**Interviewer:** What is the target, and where is the site?

**Designer:** It is a PilZ domain-containing protein from Hyphomicrobiales, or possibly one domain of it. The binder, a nanobody, sits against a short helix and the neighbouring strands. Every structure and outcome here comes from a computational prediction, with nothing measured in an assay.

**Interviewer:** The target sequence is: MEPARTPVERRLSNRTRCSHLAEIKIGANVTIHAIVKDLSGGGAKIQLPRDAWMPRSFVLSIPDKLLYQQAICRWRRGDFAGLEFVADQP

The starting nanobody, numbered sequentially along its chain, is: QVQLQQSGGGLVQAGGSLRLSCAASGRTFSKSSTGWFRQAPGKEREFVGGIYRLGGSTTYADSVRGRFTISRDDAKATVYLQMNSLKPEDTAVYYCATKVEGSEYGGIIDDLIWGQGTQVTVSS

In silico complex, binder last:
């Protein structure tokens, strides 16, 4: 369990463990909240309760990073899920 | 190198409106994502809203949804924040920020390019 971090510390690396508030956007109207725990160019590891519903495909938004990206859930285990990012439409 | 120039802030009475501008200079970044953030004295910087290259979709913080609107003019390389029904709680320094141009598909670049900030003060 990571301790709380200052905003500056949370901006130190895209490839280290992190704690960014994230939103799972489904269509125009549905938002599910999660926490990004690990972030890379190809995907993310997110935390949400193991019994929380989440679709396989959605848009992931990380406001503090201006990330708004189509993602696919590749696995779920415990309170975690692994996401793969997909290409934007041209 | 991209630089952001902000304008449009100032003093306004509660219930009023302001439009902030965030113009890119230097190399143009068409299809980049741009966001607005704000910081009140003694508080952490918070996200206000963003406009994204994925179809020009927008998102907003709950505290401003329905009152603030983000738009872009690609010909002028400018993003706007239209602020309506302003409240004293909206008083802050507002910053625009953009993702570094040239990020790979799905790539994450931790660096944002920030505008210089503009003060918005909403009096009762």
């Amino acid at each position: 369990m990571e301790p709380a971090r200052t905003p500056v510390e949370r901006r130190l690396s895209n490839r280290t463990r992190c704690s960014h508030l994230a939103e799972i956007k489904i269509g125009a109207n549905v938002t599910i909240h999660a926490i990004v725990k690990d972030l890379s160019g190809g995907g993310a590891k997110i935390q949400l309760p193991r019994d929380a519903w989440m679709p396989r495909s959605f848009v992931l938004s990380i406001p503090d990073k201006l990330l708004y990206q189509q993602a696919i859930c590749r696995w779920r285990r415990g309170d975690f899920a692994g996401l793969e990012f997909v290409a934007d439409q041209p | 190198q991209v630089q952001l120039q902000q304008s449009g802030g100032g003093l306004v009475q509660a219930g009023g409106s302001l439009r902030l501008s965030c113009a890119a200079s230097g190399r143009t970044f068409s299809k980049s994502s741009t966001g607005w953030f704000r910081q009140a004295p003694g508080k952490e910087r918070e996200f206000v809203g963003g406009i994204y290259r994925l179809g020009g979709s927008t998102t907003y913080a709950d505290s401003v949804r329905g009152r603030f609107t983000i738009s872009r003019d690609d010909a002028k390389a400018t993003v706007y924040l239209q602020m309506n029904s302003l409240k004293p709680e909206d008083t802050a320094v507002y910053y625009c920020a953009t993702k570094v141009e040239g990020s790979e598909y799905g790539g994450i670049i931790d660096d944002l390019i920030w505008g210089q900030g503009t003060q918005v003060t909403v009096s009762s």

How do they meet?

**Designer:** Binder Phe37, Phe47, Tyr52, Lys99 and Leu112 surround target Leu66, while binder Tyr52, Leu54, Ser57 and Thr59 cover target Tyr68. Binder Tyr105 rests against target Gln69, Phe85 and Ala87. Binder Arg53 and Asp110 form salt bridges with target Asp88 and Lys65, respectively.

**Interviewer:** What happens in the first trial, S57R with G107W?

**Designer:** Predicted affinity falls sharply. Binder Ser57 lies against target Tyr68, and binder Gly107 grazes target Gly41. Bulky replacements may crowd these spots, but the variant cannot be placed reliably. The starting design remains the baseline, our best so far.

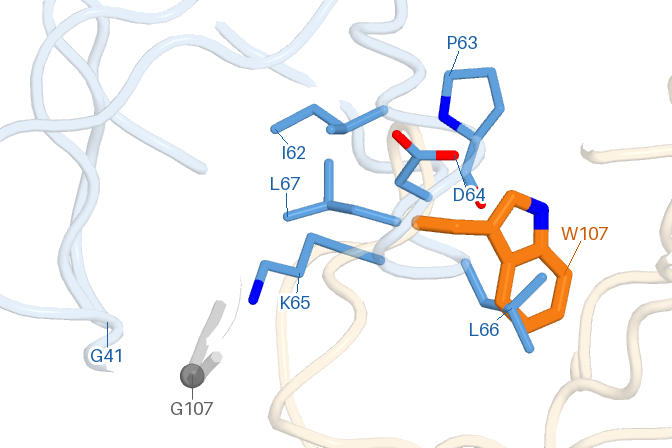
G107W, with the variant laid onto the earlier pose, near target Gly41 and Lys65; old side chains are gray, new ones orange and target residues blue. Dashes in these pictures mark polar contacts in a single prediction; the text follows the consensus of the predictions, so the two can differ.

**Interviewer:** And Y52N with G107D?

**Designer:** That is a large predicted loss, with no dependable pose. Asparagine removes the CDR2 ring that touches target Leu66 and Tyr68, while aspartate puts a charge where flexible glycine was. Either could be responsible.

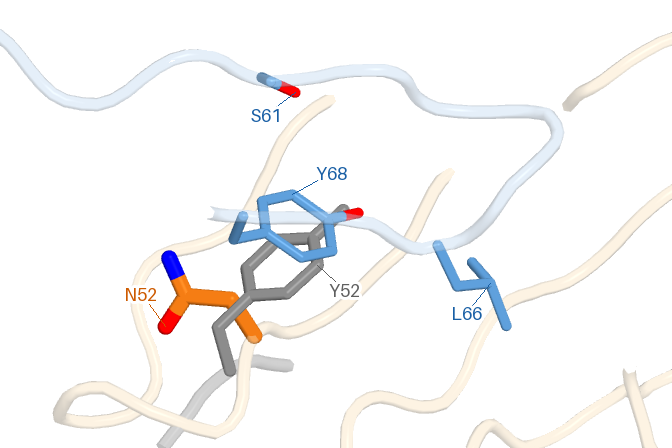
Y52N beside target Ser61, Leu66 and Tyr68.

**Interviewer:** What about L54I with Y105F?

**Designer:** Computed binding is about level, so the baseline stays. Binder Ile54 loses steady contact with target Tyr68. Binder Phe105 keeps the ring's packing but loses a hydrogen bond to the backbone of target Val86. New packing, including binder Ile109 against target Ser40, may compensate.

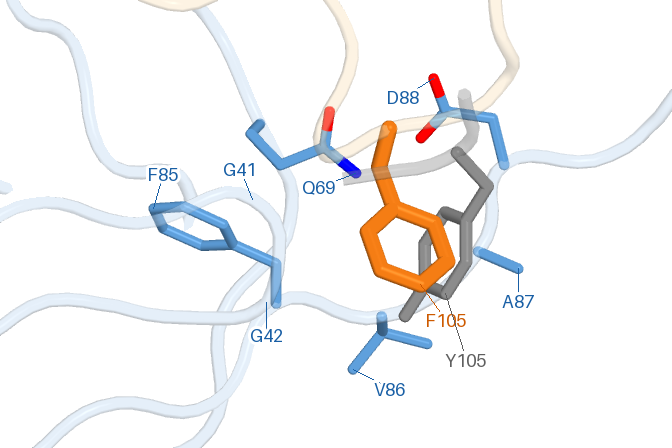
Y105F among target Gln69, Phe85, Val86 and Ala87.

**Interviewer:** How do S33N and T34S fare in CDR1?

**Designer:** The modelled interface improves, and this becomes the baseline. Binder Ser33 only brushes target Leu66, whereas Asn33 packs against it and hydrogen-bonds to its backbone. Binder position 34 stays marginal, and binder Leu54 gains contact with target Val59. The amide's longer reach plausibly helps, although the two substitutions are not separated.

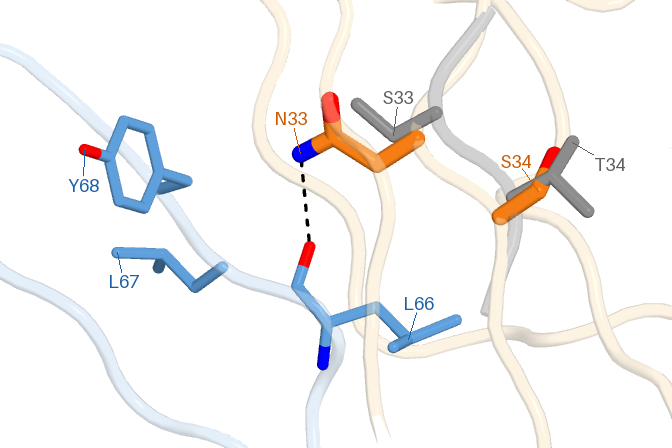
S33N and T34S near target Leu66, Leu67 and Tyr68.

**Interviewer:** What follows from N33M with S57L?

**Designer:** Computed binding goes down steeply, and the pose is unresolved. Methionine's side chain cannot replace the hydrogen bond to target Leu66, and leucine may be too large for serine's place against target Tyr68.

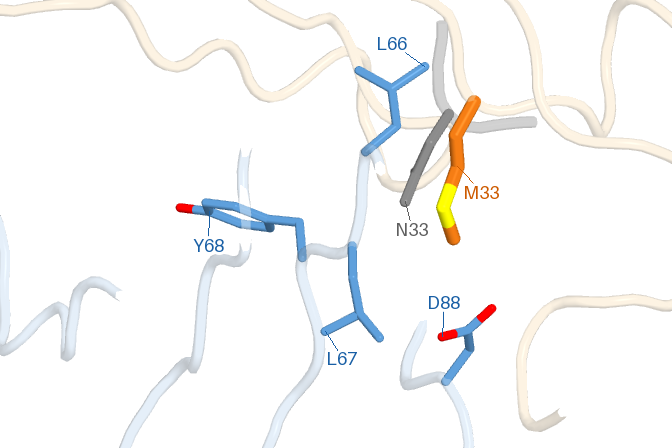
N33M near target Leu66, Tyr68 and Asp88.

**Interviewer:** And I108T with D110Y, in CDR3?

**Designer:** Predicted affinity hardly moves, and neither is kept. Binder Asp110 only skims target Lys65 in this baseline. Tyrosine there spreads over target Leu39, Ser40, Gly41, Lys65 and Leu67, hydrogen-bonding to the Ser40 backbone. But the pose shifts, and binder Lys99 loses its bond to the target Lys65 backbone and its packing against Leu66, perhaps cancelling the benefit. Binder position 108 has no steady contact either way.

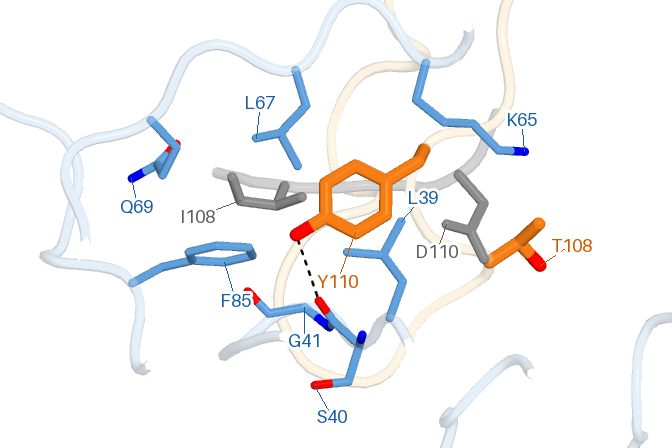
D110Y and I108T with target Leu39, Ser40, Lys65 and Leu67.

**Interviewer:** What does R53V with D110S do?

**Designer:** The pair is expected to enhance affinity and joins the baseline. Binder Arg53's salt bridge to target Asp88 disappears, as does binder Asp110's faint contact with target Lys65, and neither replacement touches the target steadily. The pose shifts, however, and binder Leu54 reaches target Gln69.

In this arrangement, binder Ile108 meets target Leu67, Gln69 and Phe85, binder Ile109 covers target Leu39 through Gly41, and binder Tyr105 sits on target Gly41. The gain may come from this resettling.

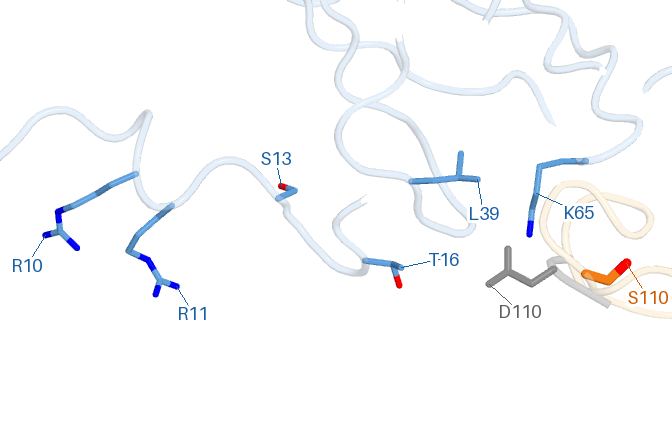
D110S with target Arg10, Arg11, Leu39 and Lys65.

**Interviewer:** How about S34Y with Y52N?

**Designer:** The modelled interface deteriorates badly, leaving no trustworthy pose. The binder again gives up the ring spanning target Leu66 and Tyr68. A new tyrosine at binder position 34, where serine scarcely reaches that leucine, does not rescue it.

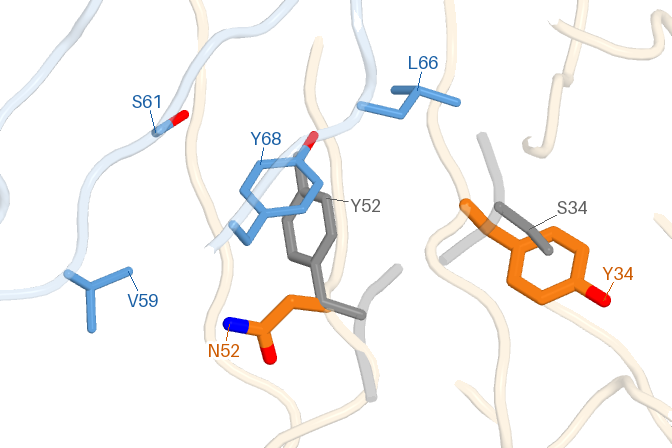
Y52N and S34Y near target Val59, Leu66 and Tyr68.

**Interviewer:** And N33K with T98P?

**Designer:** Predicted affinity drops a long way. Lysine replaces the amide bonded to the backbone of target Leu66. Binder Thr98 hardly touches that residue, but proline could distort the base of CDR3. Without a reliable pose, both explanations are tentative.

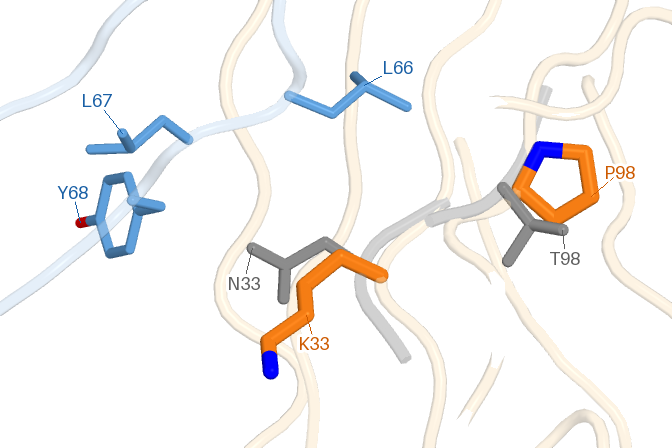
N33K and T98P, with the variant laid onto the earlier pose, beside target Leu66, Leu67 and Tyr68.

**Interviewer:** What comes of S34E with L54V?

**Designer:** This is expected to reduce affinity. Binder Leu54 contacts target Val59, Tyr68 and Gln69, while the shorter valine merely grazes Tyr68, suggesting that reach matters. Binder Glu34 stays at the edge of target Leu66, where a charge may also be unwelcome.

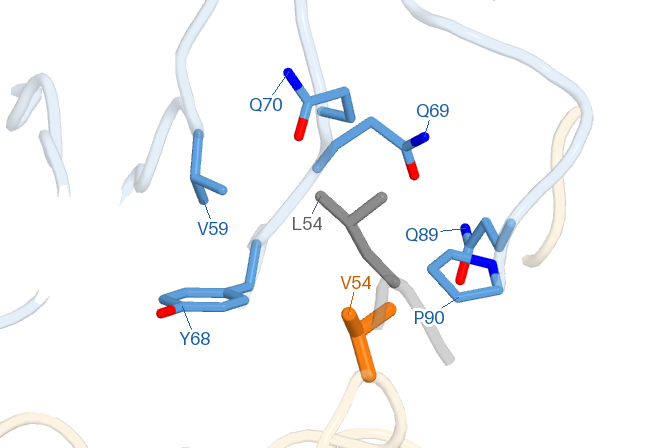
L54V facing target Val59, Tyr68 and Gln69.

**Interviewer:** What about N33G with Y105F?

**Designer:** Computed binding goes down. Binder Gly33 loses the hydrogen bond to target Leu66, while binder Phe105 keeps contact with target Gly41 and adds Gly42. The missing bond seems the likelier cause, though this trial does not isolate it.

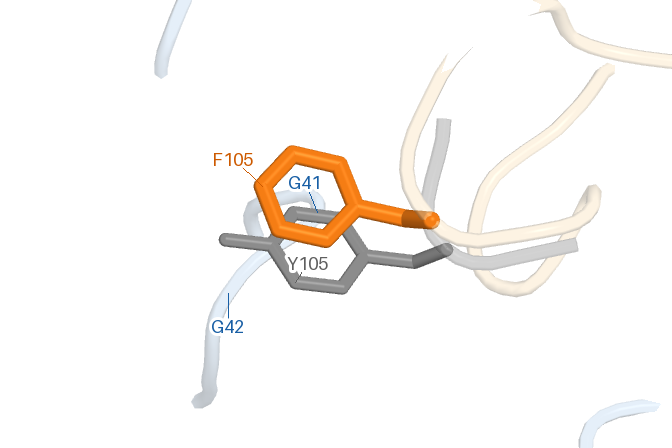
Y105F, with the old binder laid onto the new pose, beside target Gly41 and Gly42.

**Interviewer:** And Y52S with L54F?

**Designer:** The predicted loss is large. Binder Ser52 holds neither target Leu66 nor Tyr68, and binder Phe54 leaves leucine's patch, only brushing target Asp88 and Gln89. Binder Phe47 and Ser57 lose packing too, although binder Asn33 gains contact with target Tyr68. A ring two positions along apparently cannot stand in for the tyrosine.

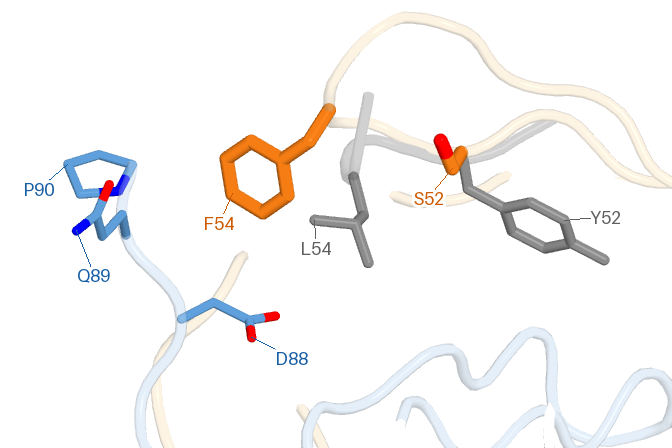
L54F and Y52S, with the old binder laid onto the new pose, near target Asp88, Gln89 and Pro90.

**Interviewer:** How does N33Y with Y105L turn out?

**Designer:** Predicted affinity falls markedly. Binder Tyr33 loses the backbone bond and only skims target Leu66 and Asp88. Binder position 105 trades target Gly41 for Leu12, and binder Leu54 lets go of target Val59 and Gln69. The binder's Arg65 also approaches target Lys25, which may add repulsion between positive charges.

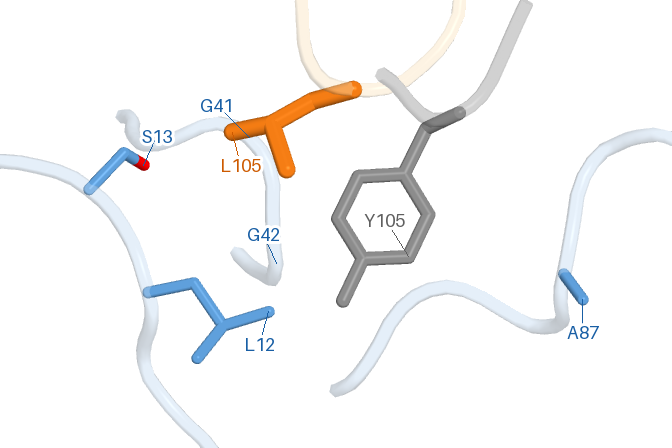
Y105L with target Leu12, Gly41 and Gly42.

**Interviewer:** What happens with S34R and Y52H?

**Designer:** They are expected to reduce affinity greatly. Binder His52 retains contact with target Tyr68 but loses Leu66, so the smaller, more polar ring seems unable to span both. Binder Arg34, like serine, makes only glancing contact with target Leu66, and its bulk or charge may contribute.

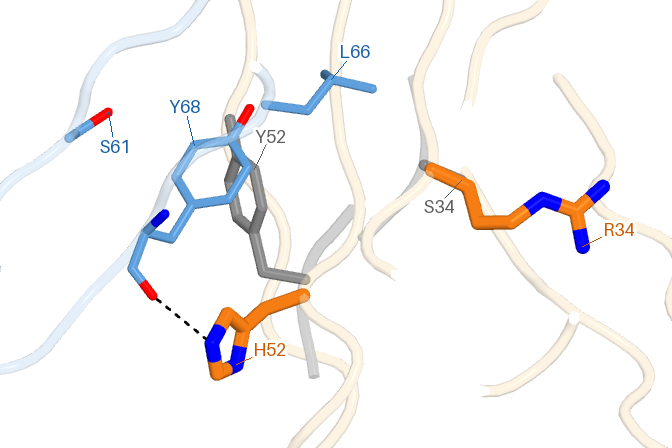
Y52H and S34R beside target Ser61, Leu66 and Tyr68.

**Interviewer:** And G102S with I109L?

**Designer:** There is essentially no predicted change, so the baseline holds. Binder Leu109 covers target Leu39, Ser40 and Gly41 as isoleucine does, which suits a swap between similar hydrophobic side chains. Binder position 102 still lacks steady contact, and binder Ile108 loses target Leu67 without evident net cost.

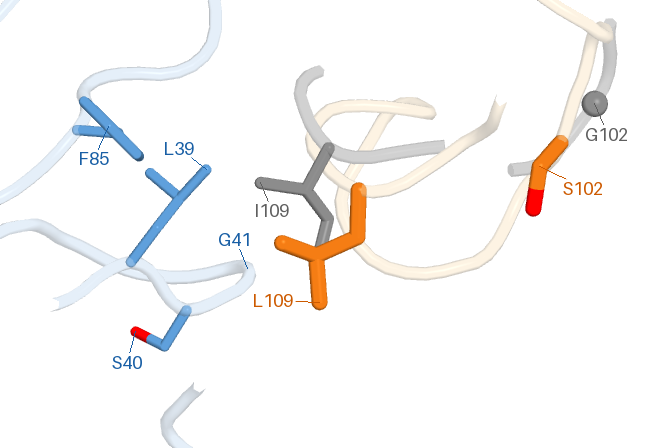
I109L and G102S with target Leu39, Ser40 and Gly41.

**Interviewer:** What about Y105P with I108G?

**Designer:** Computed binding stays much the same, and neither is adopted. Binder Gly108 gives up isoleucine's packing against target Leu67, Gln69 and Phe85. Binder position 105 moves from target Gly41 to Ala87, while binder Glu104 takes over the Gly41 contact. The loop may be compensating, but the contacts do not fully explain the tolerance.

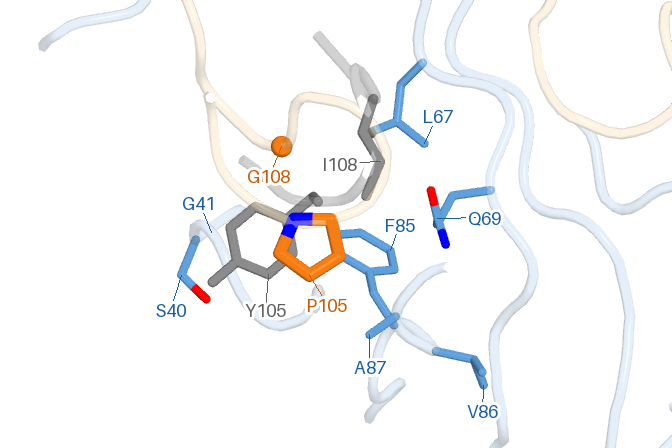
Y105P and I108G near target Gly41, Leu67, Phe85 and Ala87.

**Interviewer:** How do Y105T and L112E fare?

**Designer:** Predicted affinity is roughly unchanged, leaving the baseline in place. Binder Thr105 keeps only a light touch on target Gly41. Binder Glu112 exchanges packing against target Leu66 for a salt bridge with Lys65. That attraction may be offset as binder Lys99 nears the same positive charge and binder Phe47 loses target Leu66.

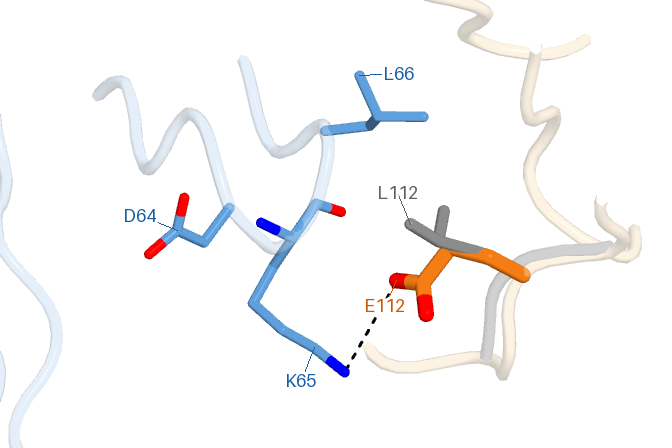
L112E beside target Asp64, Lys65 and Leu66.

**Interviewer:** Which design is best overall?

**Designer:** The one carrying S33N, T34S, R53V and D110S. It shows a large predicted gain over the start, with moderate confidence in its modelled interface.

Its sequence is: QVQLQQSGGGLVQAGGSLRLSCAASGRTFSKSNSGWFRQAPGKEREFVGGIYVLGGSTTYADSVRGRFTISRDDAKATVYLQMNSLKPEDTAVYYCATKVEGSEYGGIISDLIWGQGTQVTVSS

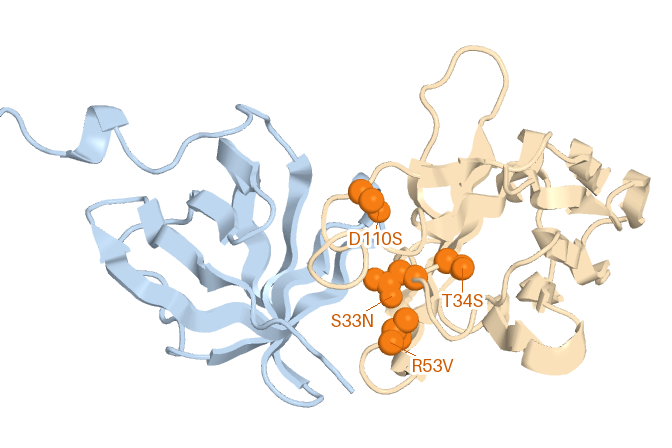
The whole final complex, with the target pale blue, the binder pale orange and the side chains that differ from the start as orange spheres.

**Interviewer:** So what does this target want from a binder?

**Designer:** The predictions favor close packing around target Leu66 and Tyr68. Binder Phe37, Phe47 and Leu112 give the leucine hydrophobic company, and binder Lys99 joins them while bonding to the target Lys65 backbone. Binder Tyr52 spans both central residues, with binder Ser57 and Thr59 alongside the target's ring.

They also favor asparagine at binder position 33, for its bond to the target backbone, and leucine at 54, long enough to reach target Val59, Tyr68 and Gln69. Uncharged valine and serine at binder positions 53 and 110 are preferred as a pair. Binder positions 105, 108 and 109 add contacts but appear more forgiving.

Because substitutions come in pairs, the cautions are inferences. The predictions argue against shrinking binder Tyr52, replacing its Asn33, putting bulk or charge at its positions 34, 57 or 107, or introducing proline at 98. Extra peripheral contacts seem to bring little when they loosen the packing around target Leu66.